# Mutating a nanobody against a gammaproteobacterial hydrolase

The target is a hydrolase from Gammaproteobacteria.

Target sequence: MNDSIEHIGTTRLLRIAPQGPALDANGLRDLVGDALGHQAEWIAIPVQRLSPDFFELRSGMAGQWLQMLVNYRLRFAVLGDVSGYRAQSESLDAWITECNRGRDGCFVADWDALQTRLSASAS

Starting nanobody, numbered sequentially along the chain: EVQLVESGGGVVQPGGSLRLSCAASGFTIRRGFLYWYRQAAGIERELIASIQPDGSTNYVDSVKGRFTISRDNSENTMYLQMNSLRAEDTGLYYCATLLLPGGRFRQVWGQGTLVTVSS

The two are predicted to dock like this:
């Protein structure tokens, strides 16, 4: 089980190990602290490490975490297949699409896709 | 330019009601994450109510059943209906939004409106 500090170009990321329990709201808050302590700019989380409540907008979990990320100027990536969640909710699907248009958060298939995305955005 | 302006605060007796308004300009509130916070003297701001992009709402336990957050997309205004007010509800109330223009997240705050619950 190895969380790691990774670099894509000059971008420093906290990469969360795929093995481990699903993180609840407290666990997501702790990741913000961990990222700040390691001077990371991004938190990359495998989808299996997120509570399904993260993808239920009505839970408030995503919104609360996003507020913390914005307050501390952190960005996020979710790694893995989210198509099942997107099929359940037009609002969630629209939110994920909008995130992927920008530079502050994204939902991508895997680490290699994140590397490609961040390398293409550099400059 | 994105702005939020709160109004509707005032002095009210325990058990009374107030309705706070949060008028937005420079963006539409329809698909945003929208929030009410309060701040009592000497305490950090506390999130008390939220509306998610799907229109769902959440409340902290201390206000659940007494406060109702809502939005009126035609007026581009969010509301907080506060019923059964208690002395511990006294504080400065802020509205806030988390915007997603072009996939960029931005936190925007209002200036706050004061609510005083006293005999």
């Amino acid at each position: 089980m190895n969380d790691s500090i990774e670099h894509i170009g000059t971008t420093r990321l906290l990469r969360i190990a795929p093995q481990g329990p699903a993180l609840d709201a407290n666990g997501l808050r702790d990741l913000v602290g961990d990222a700040l302590g390691h001077q990371a700019e991004w938190i990359a989380i495998p989808v299996q490490r997120l509570s399904p409540d993260f993808f239920e907008l009505r839970s408030g979990m995503a919104g609360q975490w996003l507020q913390m990320l914005v307050n501390y100027r952190l960005r996020f990536a979710v790694l893995g297949d989210v198509s099942g969640y997107r099929a359940q909710s037009e609002s969630l699907d629209a939110w994920i699409t909008e995130c992927n248009r920008g530079r502050d958060g994204c939902f991508v298939a895997d680490w290699d896709a994140l590397q490609t995305r961040l390398s293409a955005s550099a400059s | 330019e994105v702005q939020l302006v709160e109004s509707g605060g005032g002095v009210v007796q325990p058990g009374g009601s107030l309705r706070l308004s949060c008028a937005a300009s420079g963006f539409t509130i329809r698909r945003g994450f929208l929030y009410w916070y309060r701040q009592a003297a000497g305490i950090e701001r506390e999130l008390i109510a939220s509306i998610q992009p799907d229109g769902s709402t959440n409340y902290v336990d201390s206000v659940k059943g007494r406060f109702t957050i809502s939005r009126d997309n035609s007026e581009n205004t969010m509301y907080l209906q506060m019923n059964s007010l208690r002395a511990e509800d006294t504080g400065l109330y802020y509205c806030a939004t988390l915007l997603l223009p072009g996939g960029r997240f931005r936190q925007v705050w209002g200036q706050g409106t004061l609510v005083t619950v006293s005999s």

Every structure and binding outcome here is a computed prediction, not a measurement.

1. What does G103S do to affinity for the target? It reduces predicted affinity, so the starting design remains the incumbent, the best so far and the base for the next mutation. In the binder's CDR3 loop, the G103 backbone hydrogen-bonds to target E98. Serine gives up that bond and only grazes target G102, while binder R104 nears the similarly charged target R75. A new hydrogen bond from binder Q107 to target Q67 apparently fails to compensate.

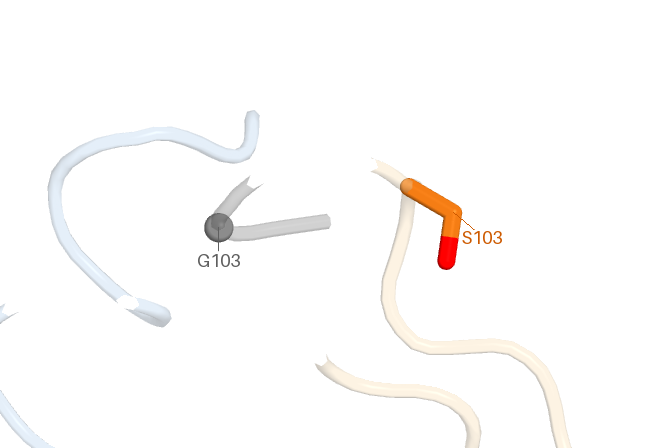
G103S, with the old binder laid onto the new pose, the old side chain gray and the new orange; target residues, blue in other close-ups, are too distant to be drawn. Here and below, any dashes link polar atoms that lie close in one sampled model; the text goes by what most predictions agree on, which may be fewer bonds.

2. What's the verdict on D54I? Unfavourable, with far weaker predicted binding. In CDR2, D54 rests against target L57. Isoleucine might seem a natural partner for leucine, but the variant cannot be placed reliably on the target, so the cause is unclear.

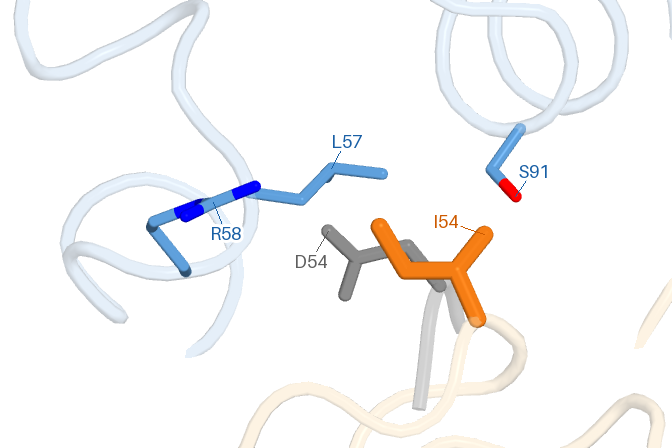
D54I laid onto the earlier design's pose, with target L57, R58 and S91.

3. Does N58P do anything to binding at all? Yes, it is predicted to weaken it. N58, in CDR2, hydrogen-bonds to the backbone of target R58. Proline instead leans on target S59 and G60, and binder F33 loses contact with target L57. The rigid ring may disturb the surrounding fit.

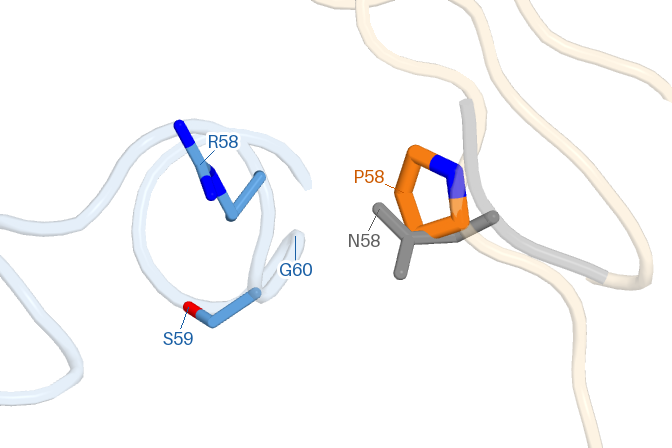
N58P beside target R58, S59 and G60.

4. How does D54P affect affinity? Predicted affinity falls sharply. The incumbent's aspartate touches target L57, whereas the variant has no dependable binding arrangement. Proline restricts the backbone and removes a polar side chain, either of which could reshape CDR2.

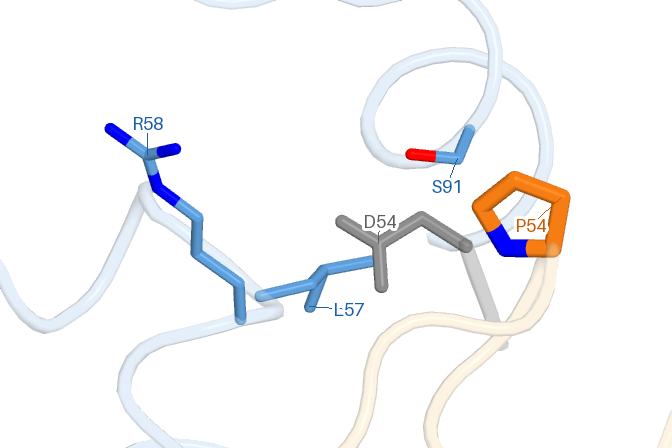
D54P with target L57, R58 and S91.

5. What's the verdict on S56L? Unfavourable: modelled binding is much weaker. The small, polar S56 of CDR2 sits against target R58. With leucine, the binder's placement becomes uncertain, perhaps because the site needs the hydroxyl or has little spare room.

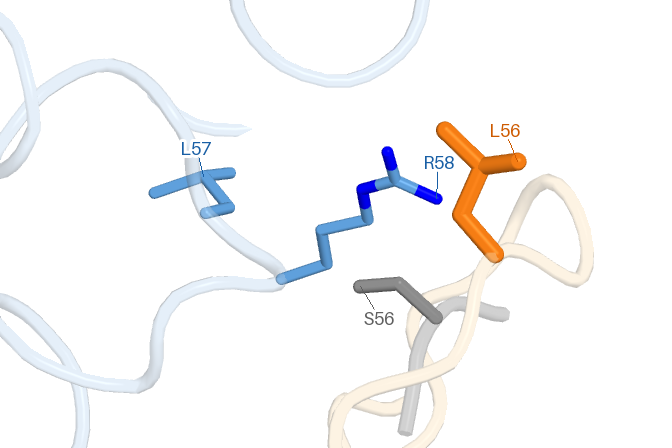
S56L near target L57 and R58.

6. Does S56T make any difference to binding? Yes, it greatly weakens it in the prediction. Serine's contact with target R58 again gives way to an uncertain complex. Threonine keeps the hydroxyl and adds only a methyl branch, which suggests that size or shape matters here.

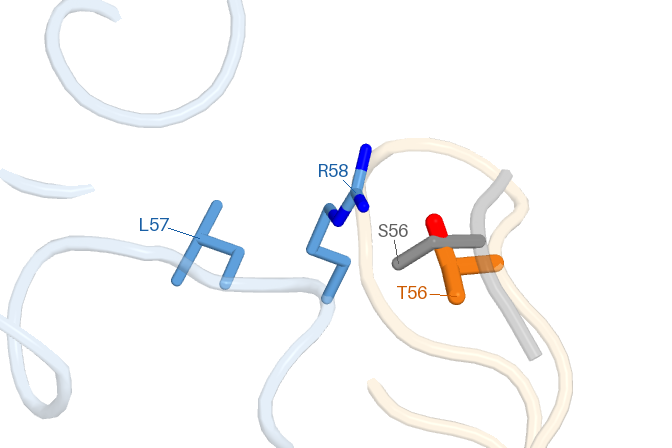
S56T near target L57 and R58.

7. What does F105P do to affinity? It reduces predicted affinity severely. In CDR3, F105 nestles among target L66, V70, F76, C99 and D104, and its backbone hydrogen-bonds to that aspartate. The variant has no reliable placement, plausibly because proline cannot fill this largely hydrophobic site and also constrains the backbone.

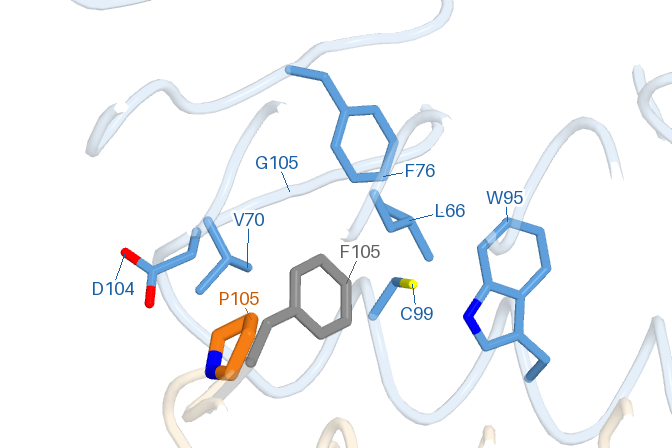
F105P among target residues including L66, V70, F76, C99 and D104.

8. How does G103Q fare? Unfavourably, with weaker predicted binding. Glutamine makes a backbone-to-backbone hydrogen bond with target R103, but binder positions 102 and 103 both lose their bonds to target E98. Glycine may permit a loop shape that points the backbone toward that acidic side chain.

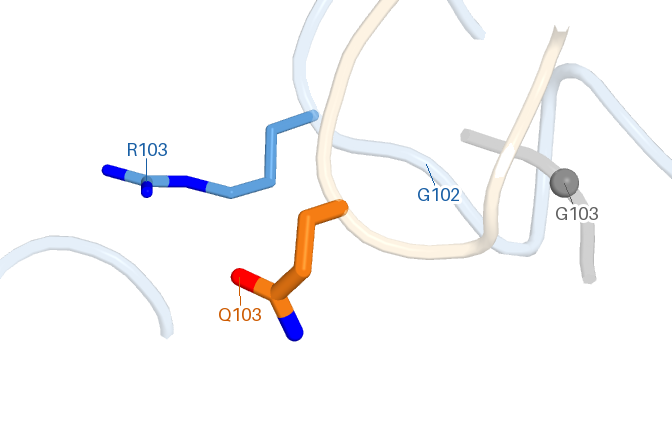
G103Q with target G102 and R103, the old binder laid onto the new pose.

9. Does S56W change binding at all? Yes, computed binding is far weaker. Serine fits against target R58, but the tryptophan variant finds no convincing position. Leucine, threonine and tryptophan are all larger than serine, so crowding is a reasonable inference.

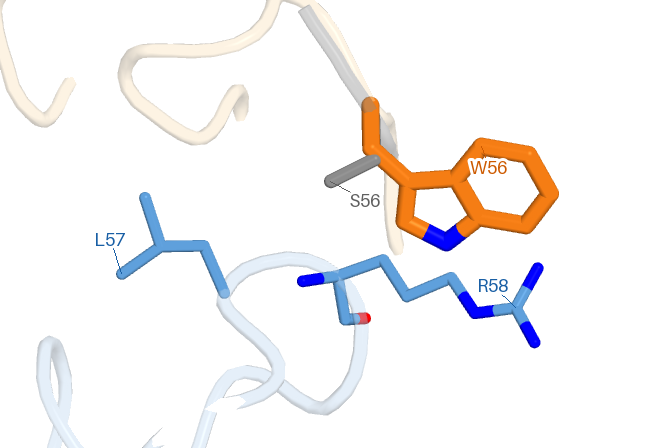
S56W near target L57 and R58.

10. What happens to affinity with D54Y? It is predicted to drop steeply. Aspartate lies against target L57, while tyrosine leaves the complex too uncertain to read contacts from. Since isoleucine and proline also fare badly, the short, charged aspartate may support the shape of CDR2.

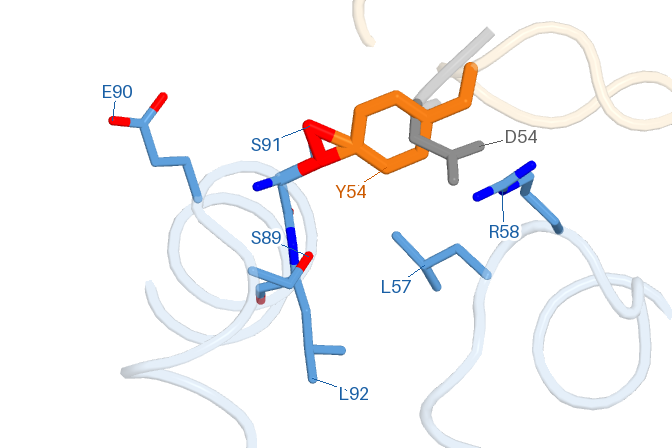
D54Y with target L57, R58 and S89 through L92.

11. What's the verdict on F33I? Unfavourable, with much weaker binding expected. The ring of F33, in CDR1, meets target L57, G63, L66 and W95. Isoleucine yields no trustworthy arrangement. It is hydrophobic too, but its smaller, branched shape probably cannot cover the same surface.

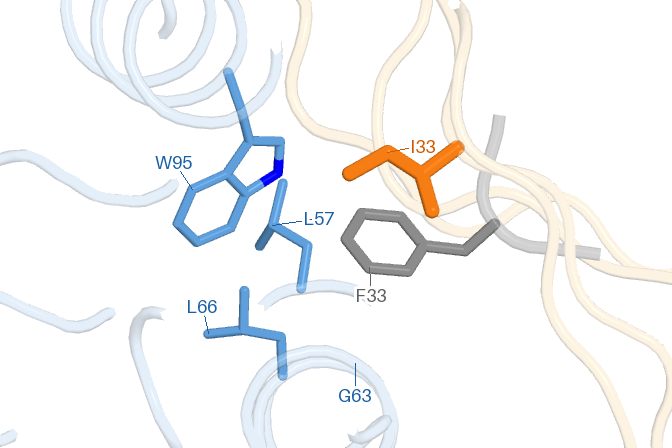
F33I with target L57, G63, L66 and W95.

12. Does G103Y do anything to binding? Yes, it weakens predicted binding greatly. Tyrosine finds no consistent partner, and the backbone at binder positions 102 and 103 lets go of target E98. Hydrogen bonds appear from binder N58 to the target G60 backbone and from binder Q107 to target Q67, but seem a poor exchange. Every replacement for G103 costs its bond to E98.

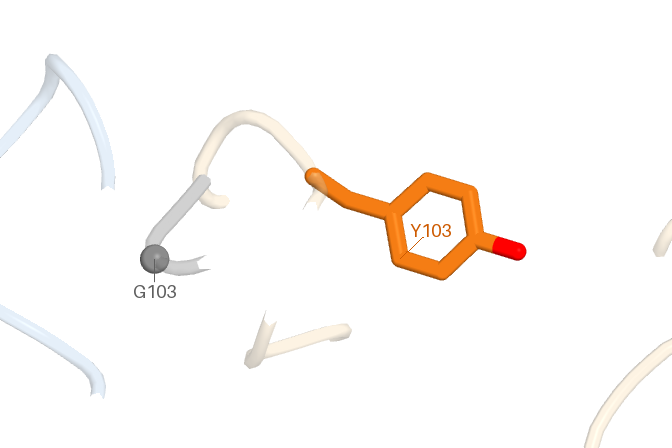
G103Y, the old binder laid onto the new pose, with no target residue close enough to draw.

13. What does F33R do to affinity? It lowers modelled affinity drastically. Phenylalanine covers target L57, G63, L66 and W95, whereas the arginine variant cannot be positioned with confidence. A flexible, charged side chain likely suits this nonpolar patch poorly, and together with F33I this points to a need for the ring.

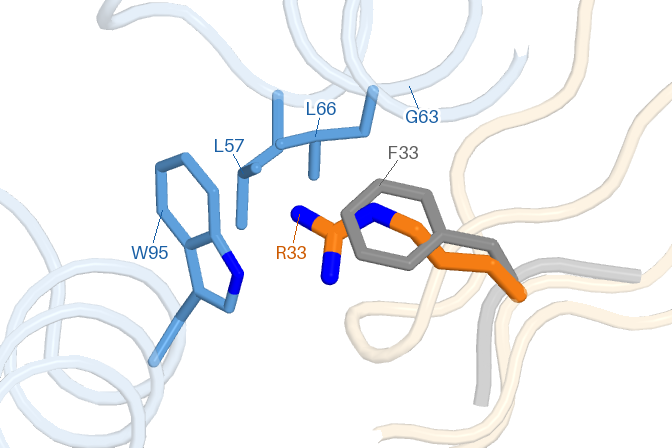
F33R laid onto the earlier design's pose, with target L57, G63, L66 and W95.

14. What's the verdict on N58L? Favourable: predicted binding improves, and this variant becomes the incumbent. Asparagine's hydrogen bond to the target R58 backbone is replaced by glancing contacts with target R58, S59 and G60. These hardly explain the gain, but they suggest that losing the bond is not, by itself, what hurts N58P.

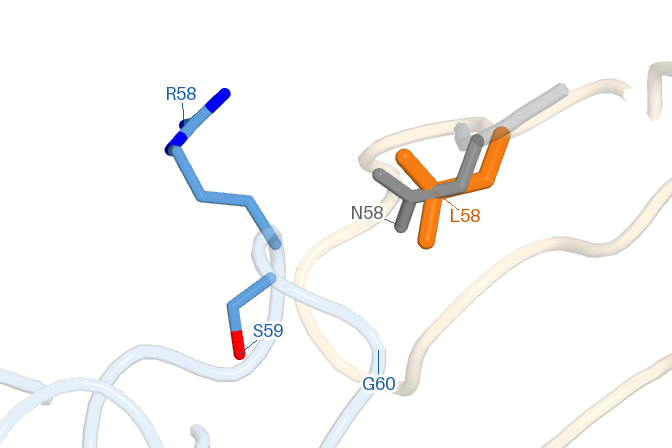
N58L beside target R58, S59 and G60.

15. Does L98V affect binding at all? Yes, it strengthens predicted binding and joins N58L in the incumbent. In CDR3, L98 contacts target L66, Q67 and V70, and the shorter valine keeps L66 and Q67. Elsewhere, binder F33 reaches target A62, binder F105 reaches target G105, and binder Y35 gains a hydrogen bond to the target G63 backbone. The mutation may let its neighbours settle more closely.

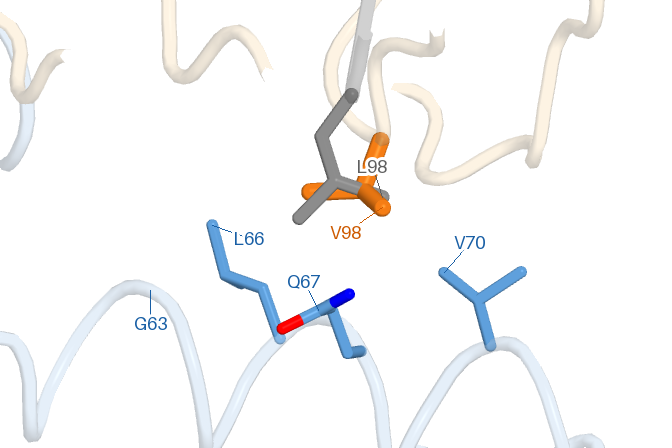
L98V with target G63, L66, Q67 and V70.

16. What does V98H do to affinity? It raises predicted affinity, so histidine replaces valine in the incumbent. H98 keeps the contacts with target L66 and Q67, and also touches target G63 and hydrogen-bonds to its backbone. Binder Y35 loses its own bond there and its contact with Q67. Binder Q107 takes over from binder Y37 in bonding to Q67, and binder L99 meets L66. Histidine is larger than valine, so shape and hydrogen bonding probably matter more here than small size.

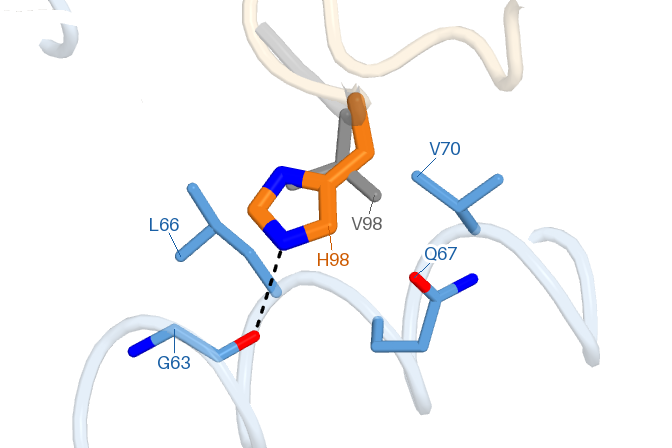
V98H with target G63, L66, Q67 and V70.

17. What's the verdict on R104Y? Unfavourable, with far weaker predicted binding, so the incumbent stands. At this CDR3 position, arginine and tyrosine both merely brush target D104. However, binder R31 loses a salt bridge to target E90, binder L99 leaves target L66, and the backbone bond between binder G102 and target G102 disappears. Binder Y35 and Y37 regain their bonds to target G63 and Q67. The harm appears indirect, perhaps through a shift in how the binder sits.

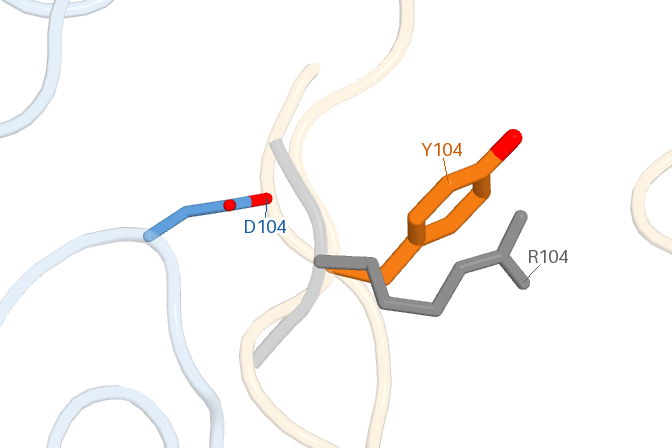
R104Y beside target D104.

The best design overall carries N58L and L98H, the latter reached by way of valine. It is predicted to bind far better than the start, with a confidently modelled interface.

Final sequence: EVQLVESGGGVVQPGGSLRLSCAASGFTIRRGFLYWYRQAAGIERELIASIQPDGSTLYVDSVKGRFTISRDNSENTMYLQMNSLRAEDTGLYYCATHLLPGGRFRQVWGQGTLVTVSS

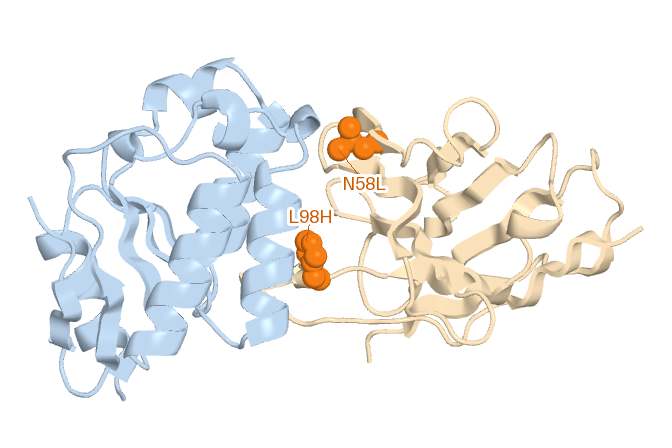
The whole final complex, with the target pale blue, the binder pale orange and the side chains changed by N58L and L98H as orange spheres.

What does this target want from a binder? The predictions favour aromatic rings on its hydrophobic surface: binder F33 against target L57, L66 and W95, and binder F105 against target L66, L69, F76 and C99. They favour histidine at binder position 98, bonding to the target G63 backbone, and leucine over asparagine or proline at binder position 58. Polar links complete the modelled interface, from the backbone of binder G102 and G103 to target E98, from binder R31 to target E90, and from binder Q107 to target Q67.

Within the binder, the predictions argue against giving G103 a side chain, enlarging S56, or trading D54 for isoleucine, proline or tyrosine. They also disfavour isoleucine or arginine at 33, proline at 105 and tyrosine at 104, where arginine is worth keeping despite its slight contact with the target.